# Side-chain replacements in a nanobody against a Y domain-containing protein

Target, a two component regulator three Y domain-containing protein (possibly a single domain of it): MTNEVNWEAAYNDLKSQITFMMEDTRQLLVDNPVKLKINKIVVDKDETFSSLIVDASGDTMMYACYLYHQRSKKELVKTKYQYSNTFVFQLPKGKYFARLFVKNRMTGQKEIDTISFTV

Starting nanobody: QVQLQESGGGLVQPGGSLRLSCAASGFTFDNVALGWFRQAPGKEREFVAASYSGSDLTNYADSVKGRFTISTDNAKNTVYLQMNSLNSGDTAVYYCAAYRARLRRDGTVSRDWYWGQGTQVTVSS

Here is the predicted structure of the unmutated complex.
Amino acid sequence: MTNEVNWEAAYNDLKSQITFMMEDTRQLLVDNPVKLKINKIVVDKDETFSSLIVDASGDTMMYACYLYHQRSKKELVKTKYQYSNTFVFQLPKGKYFARLFVKNRMTGQKEIDTISFTV
Amino acid sequence: QVQLQESGGGLVQPGGSLRLSCAASGFTFDNVALGWFRQAPGKEREFVAASYSGSDLTNYADSVKGRFTISTDNAKNTVYLQMNSLNSGDTAVYYCAAYRARLRRDGTVSRDWYWGQGTQVTVSS
């Protein structure tokens, strides 16, 4: 008489236990959300493009960027919120500053930081 | 695999118009700058126009401002360049380009360029 392990049933049982643990963990994260925070803003310059990259911590993040001439405060760009943390511009030589926004799309919580840079 | 393919180039008389198209495959247009560059024989490649994801911002080289218009159709994954009032200084190979910068976990920046094969535009009387 052969004892055959029911691997399909064992796999499905393990899968269900993992799914339950993952859902329980997700509920705890909903009750104790990760704090929304901008850790840093990276300015990266290529020969043609300048890129602003937002390094942020939090859940369900979206990003926006307002770009200005530094001296005149003239607004150059006002983006809509997007899922990408990266903003790419072709900019003439000059001095600029940007306001970077990150928001939790589920709660509406927002964080704002600024950076000045030269092209 | 990422591919950009230009079309719409050709021979046109001064004052004429052409519309260039660039079809993209292998990625979507989010998270990239999309643009057109051109290179005349014996010259360096030069910026012509760019469109930026997430905004209505467009930017043009001074030499084409007012005559050229960049636009996109995200449903077709296509970027366009409408060229009006063409003159002999516009004769060049026109390249569609996409550019993406990303911050890696180690703090360095990844820079990715994607280029089309080019399409010839010739303005000749």

The target site lies across strands and loops. It offers nonpolar side chains (Val42, Phe49, Ile53, Val77, Val88, Phe89), acidic ones (Asp44, Asp46, Asp55), the loop from Thr79 to Ser84, and Gln90. Numbering is sequential along each chain, not by an antibody scheme.

All structures and binding outcomes here are computed, not measured. Each step applies replacements to the current lead, the best nanobody so far.

## 1. L57T/L103F

Per the model, binding after L57T/L103F moves sharply downward. In the current lead, Leu57 (CDR2) rests against target Val77 and Phe89, and Leu103 (CDR3) against target Val42, Ile53 and Asp55. The variant cannot be placed reliably, so neither replacement can be singled out. Both are dropped.

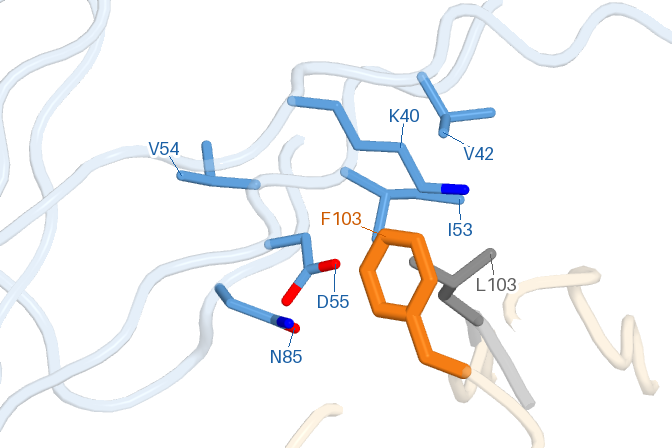
L103F near target Val42, Ile53 and Asp55, with the old side chain gray, the new one orange and target residues blue. Throughout, dashed lines are the polar contacts of just the one model drawn; some don't hold up in repeat predictions, and the text doesn't count them.

## 2. R111Y

The R111Y change seems to hurt predicted binding badly. Arg111 in CDR3 forms a salt bridge with target Asp44, which neutral tyrosine cannot reproduce. The model finds no dependable binding mode, and arginine stays.

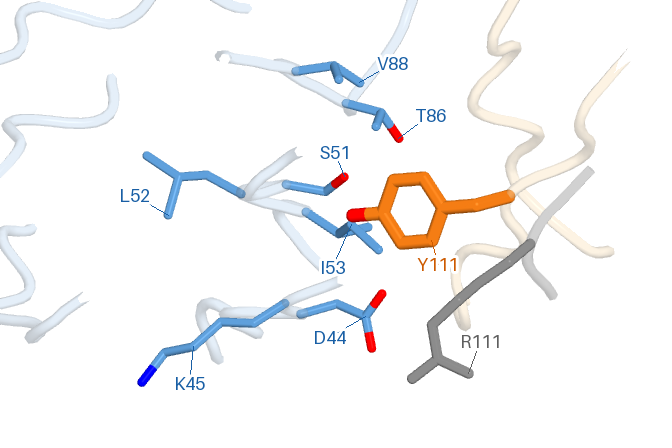
R111Y laid onto the earlier pose, near target Asp44, Lys45 and Ile53.

## 3. R111F

With R111F in place, predicted binding falls steeply, and the placement is again uncertain. Both aromatic rings give up the positive charge facing target Asp44, which suggests that the ion pair helps anchor CDR3. The current lead stands.

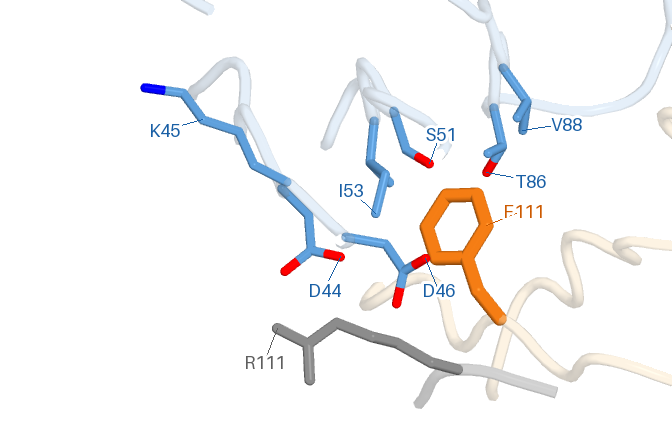
R111F laid onto the earlier pose, near target Asp44, Lys45 and Asp46.

## 4. Y52L/L57V

The complex bearing Y52L/L57V is predicted to be about as tight as the current lead's. In CDR2, Leu52 keeps tyrosine's contacts with target Val88 and Phe89 and adds Phe87, but loses Gln90 and the hydrogen bond to its backbone. Val57 reaches only target Val77, and binder Gly54 loses its backbone bond to target Lys80. New contacts, including binder Ala50 with target Phe49, may compensate. The pair is not kept.

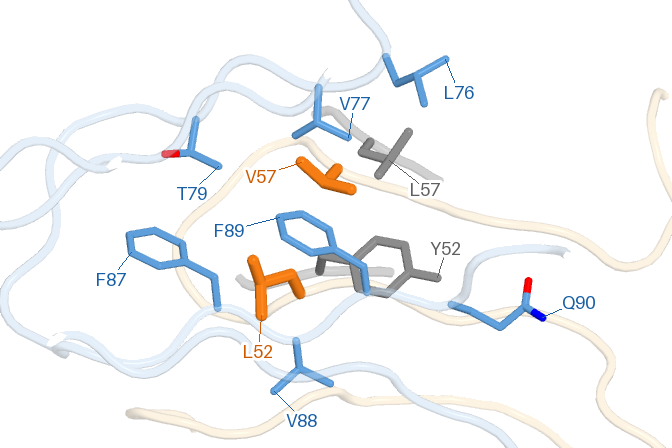
Y52L/L57V near target Val77, Phe87, Val88, Phe89 and Gln90.

## 5. N31G

Per the model, binding after N31G moves upward. Asn31 in CDR1 only grazes target Ser84, and glycine lies lightly along Gln82, Ser84, Thr86 and Val88. The clearer gains are elsewhere: binder Asp30 meets target Gln82 and hydrogen-bonds to the Tyr83 backbone, while binder Ala50 meets target Phe49. Glycine's small size and flexibility may let CDR1 settle closer. This becomes the current lead.

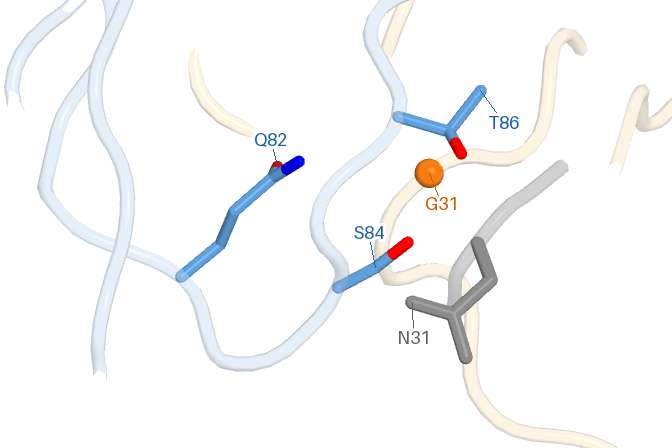
N31G near target Gln82, Ser84 and Thr86.

## 6. S53G/Y99I

The S53G/Y99I change seems to do heavy damage to predicted binding. Position 53 in CDR2 loses a faint contact with target Gln82. In CDR3, Tyr99 spans target Asp46, Phe49 and Val88, whereas isoleucine reaches only Phe49. Binder Arg111 gains a salt bridge to target Asp46, evidently not enough. The lost ring is a plausible cause, though this pair cannot establish it. Neither is retained.

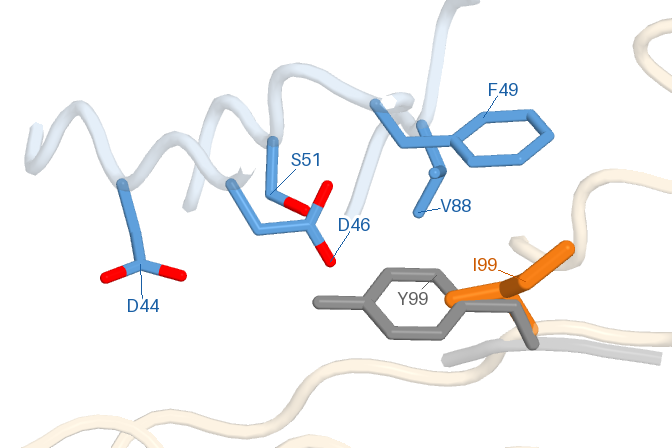
Y99I near target Asp46, Phe49 and Val88.

## 7. N59T

With N59T in place, predicted binding rises. Asn59 in CDR2 touches target Gln90 and hydrogen-bonds to its backbone, while threonine only brushes it. Framework contacts appear, from binder Phe37 to target Thr48 and binder Phe47 to target Phe49. A small shift in seating may be responsible, since the local contacts do not explain the gain. N59T joins the current lead.

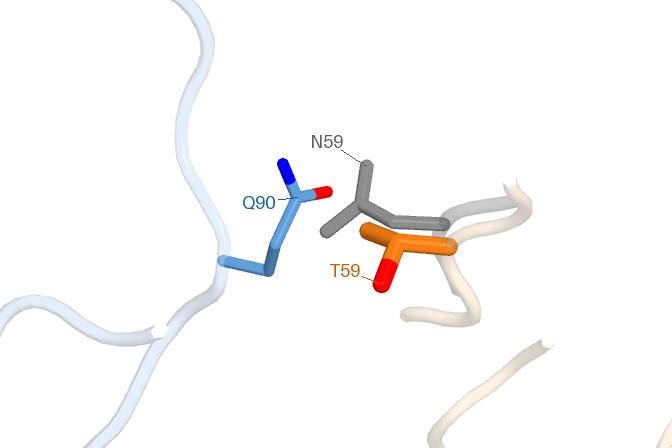
N59T beside target Gln90.

## 8. L103D

The complex bearing L103D is predicted to be looser than the current lead's. Aspartate keeps leucine's contact with target Ile53, loses Val42 and puts a negative charge close to Asp55. Repulsion and poorer nonpolar coverage probably both contribute. Leucine stays.

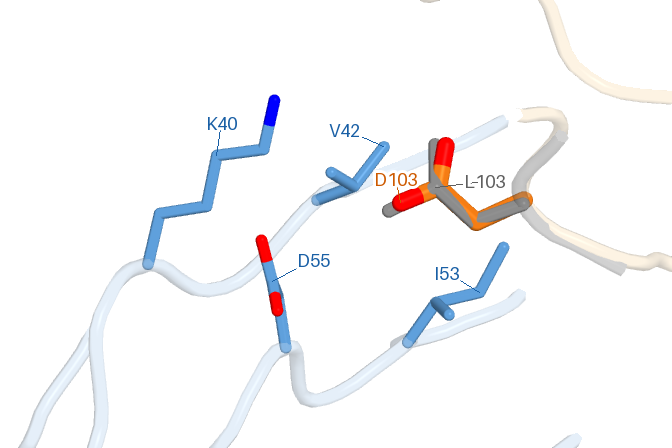
L103D near target Lys40, Val42, Ile53 and Asp55.

## 9. L57M/V109N

Per the model, binding after L57M/V109N moves downward. Methionine preserves the contacts with target Val77 and Phe89. In CDR3, Val109 lies against target Asp44 and Ile53; asparagine hydrogen-bonds to Asp44 but leaves Ile53. Binder Arg111 also gains a bond to the target Lys45 backbone. Uncovering Ile53 may outweigh these bonds, although methionine could share the blame. Both are dropped.

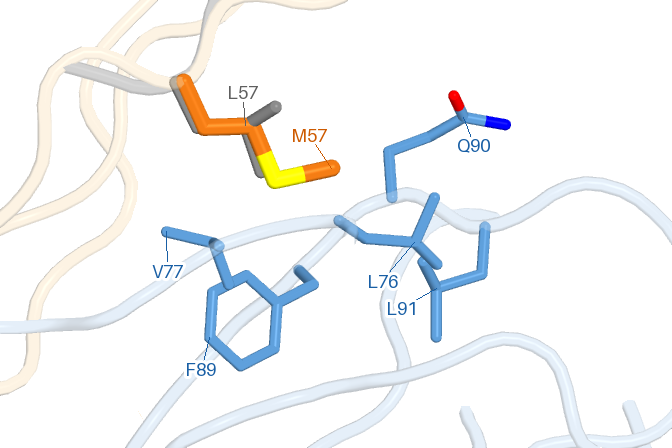
L57M near target Val77, Phe89 and Gln90.

## 10. W113L

The W113L change seems to hurt predicted binding. Trp113 in CDR3 leans on target Phe49, while leucine makes no lasting contact. Binder Phe47 and Ala50 also lose Phe49, and Phe47 loses target Thr48, despite a new hydrogen bond from binder Tyr99 to target Asp46. The large indole appears to support the whole cluster, and it stays.

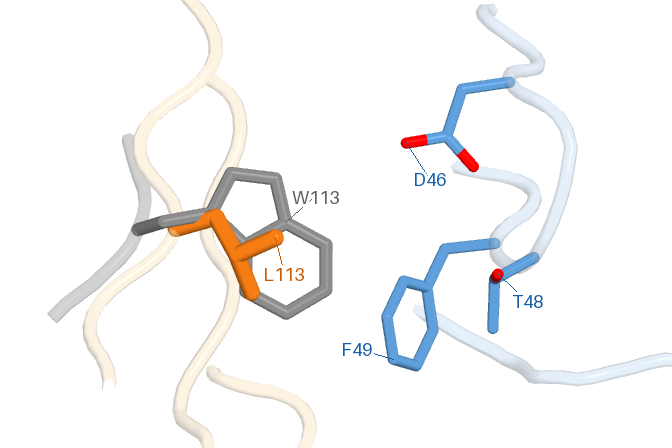
W113L near target Asp46, Thr48 and Phe49.

## 11. Y99V

With Y99V in place, predicted binding drops a long way. Like isoleucine in step 6, valine keeps target Phe49 but loses Asp46 and Val88, and binder Arg111 pairs with Asp46. Binder Phe47 and Tyr52 also lose target Phe49. This lone replacement suggests that short branched side chains cannot fill tyrosine's space. Tyr99 remains.

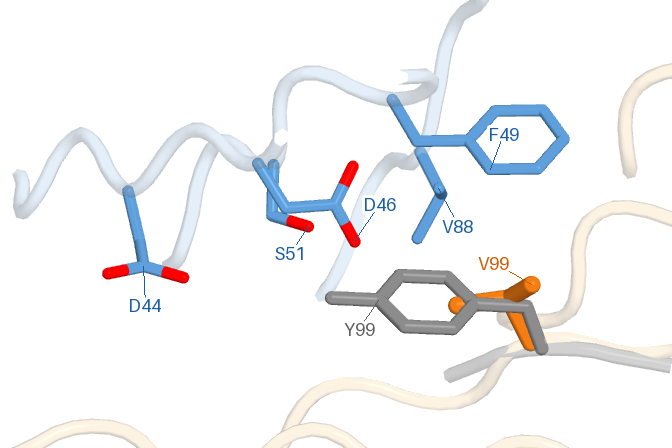
Y99V near target Asp46, Phe49 and Val88.

## 12. S53A/S55Y

The complex bearing S53A/S55Y is likely no different in predicted strength from the current lead's. Ala53 skims target Gln82, as serine does. Tyr55 in CDR2 extends serine's contact with target Thr79 to Phe87 and Phe89 and hydrogen-bonds to the Val88 backbone, while binder Tyr52 loses target Phe49. The extra contact brings no net benefit, and the pair is set aside.

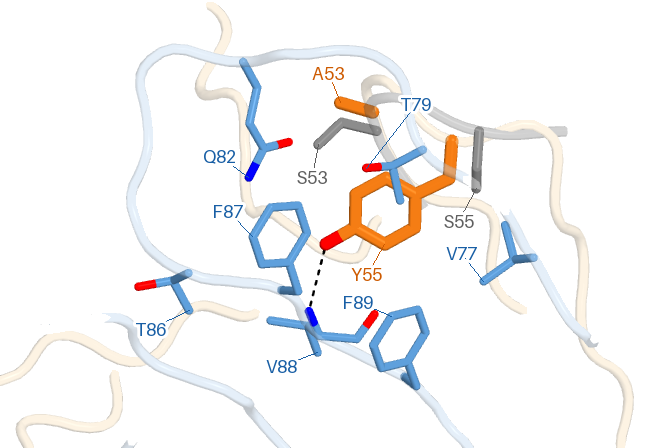
S53A/S55Y near target Thr79, Gln82, Phe87, Val88 and Phe89.

## 13. Y52F

Per the model, binding after Y52F moves neither up nor down. Phenylalanine keeps the contacts with target Phe49, Val88, Phe89 and Gln90, but lacks the hydrogen bond to the Gln90 backbone. Target Thr48 trades binder Phe47 for Trp113. The hydroxyl appears dispensable, consistent with step 4. The current lead is unchanged.

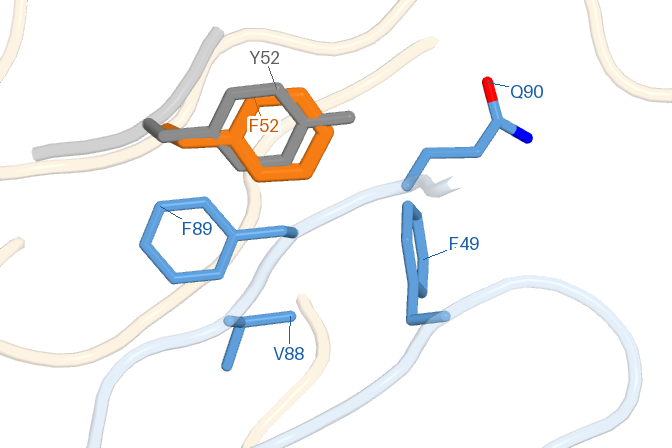
Y52F near target Phe49, Val88, Phe89 and Gln90.

## 14. G54N/D112Y

The G54N/D112Y change seems to help predicted binding. Asn54 in CDR2 preserves glycine's backbone bond with target Lys80 and now touches and hydrogen-bonds to Gln82. Position 112 in CDR3 has no persistent target contact before or after. Binder Phe37 gains target Phe49, and binder Arg111 bonds to the target Lys45 backbone. Asparagine offers the more direct explanation, but Tyr112 could act through loop shape or charge. Both enter the current lead.

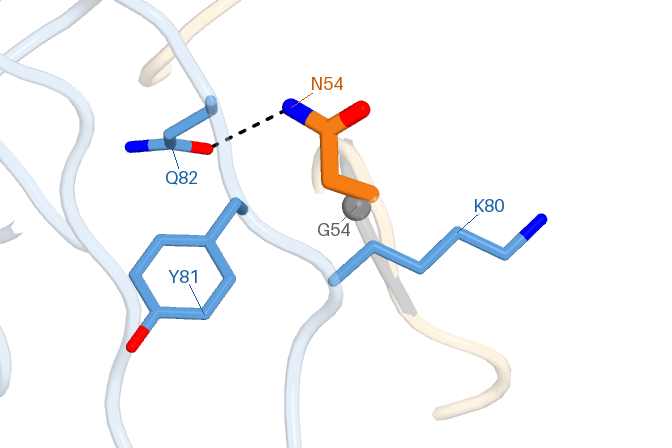
G54N near target Lys80, Tyr81 and Gln82.

## 15. G31A/Y99I

With G31A/Y99I in place, predicted binding falls drastically, and no reliable complex emerges. Alanine adds a methyl where Gly31 skirts the target's Gln82 and Ser84, and isoleucine removes the ring spanning target Asp46, Phe49 and Val88. Steps 6 and 11 make position 99 the likelier cause, leaving alanine's effect unknown. Neither is kept.

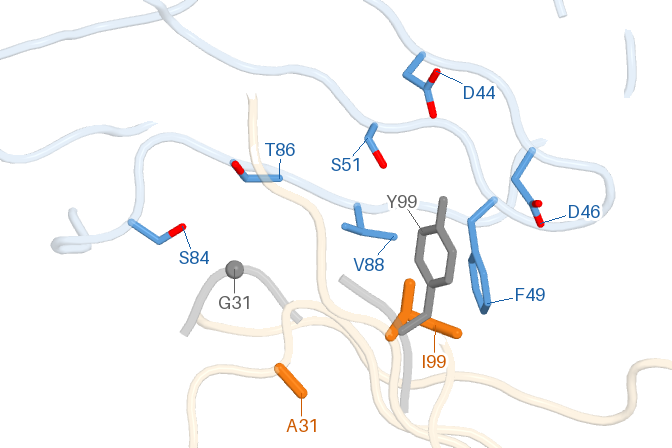
G31A/Y99I laid onto the earlier pose, near target Asp46, Phe49, Ser84 and Val88.

## Final design

The best design comes from step 14 and carries N31G/G54N/N59T/D112Y. It is predicted to bind far better than the start, with a confidently modelled interface in which binder Thr59 hydrogen-bonds to target Gln90.

Final nanobody: QVQLQESGGGLVQPGGSLRLSCAASGFTFDGVALGWFRQAPGKEREFVAASYSNSDLTTYADSVKGRFTISTDNAKNTVYLQMNSLNSGDTAVYYCAAYRARLRRDGTVSRYWYWGQGTQVTVSS

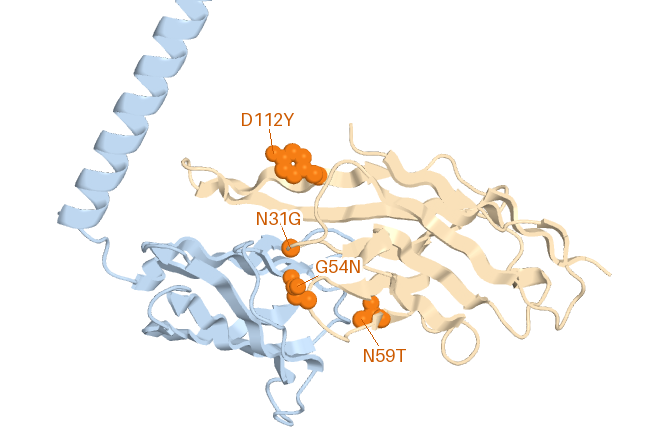
The whole final complex, with the target pale blue, the binder pale orange and side chains that differ from the start as orange spheres.

## What this target wants

The predictions favor large aromatic side chains around target Phe49, especially binder Tyr99 and Trp113, accompanied by framework Phe37 and Phe47. They also favor a positive Arg111 opposite target Asp44, and nonpolar Leu103, and probably Val109, over target Ile53.

Along the target loop from Lys80 to Ser84, the predictions favor glycine at binder position 31 and a hydrogen-bonding Asn54, tested only together with Tyr112. Threonine is preferred to asparagine at binder position 59. Position 52 accepts phenylalanine, and leucine when paired with Val57, without predicted gain.

The models argue against smaller aliphatic side chains at binder positions 99 and 113, neutral aromatics at 111, and a negative charge at 103 beside target Asp55. Added contacts or hydrogen bonds alone do not guarantee stronger predicted binding.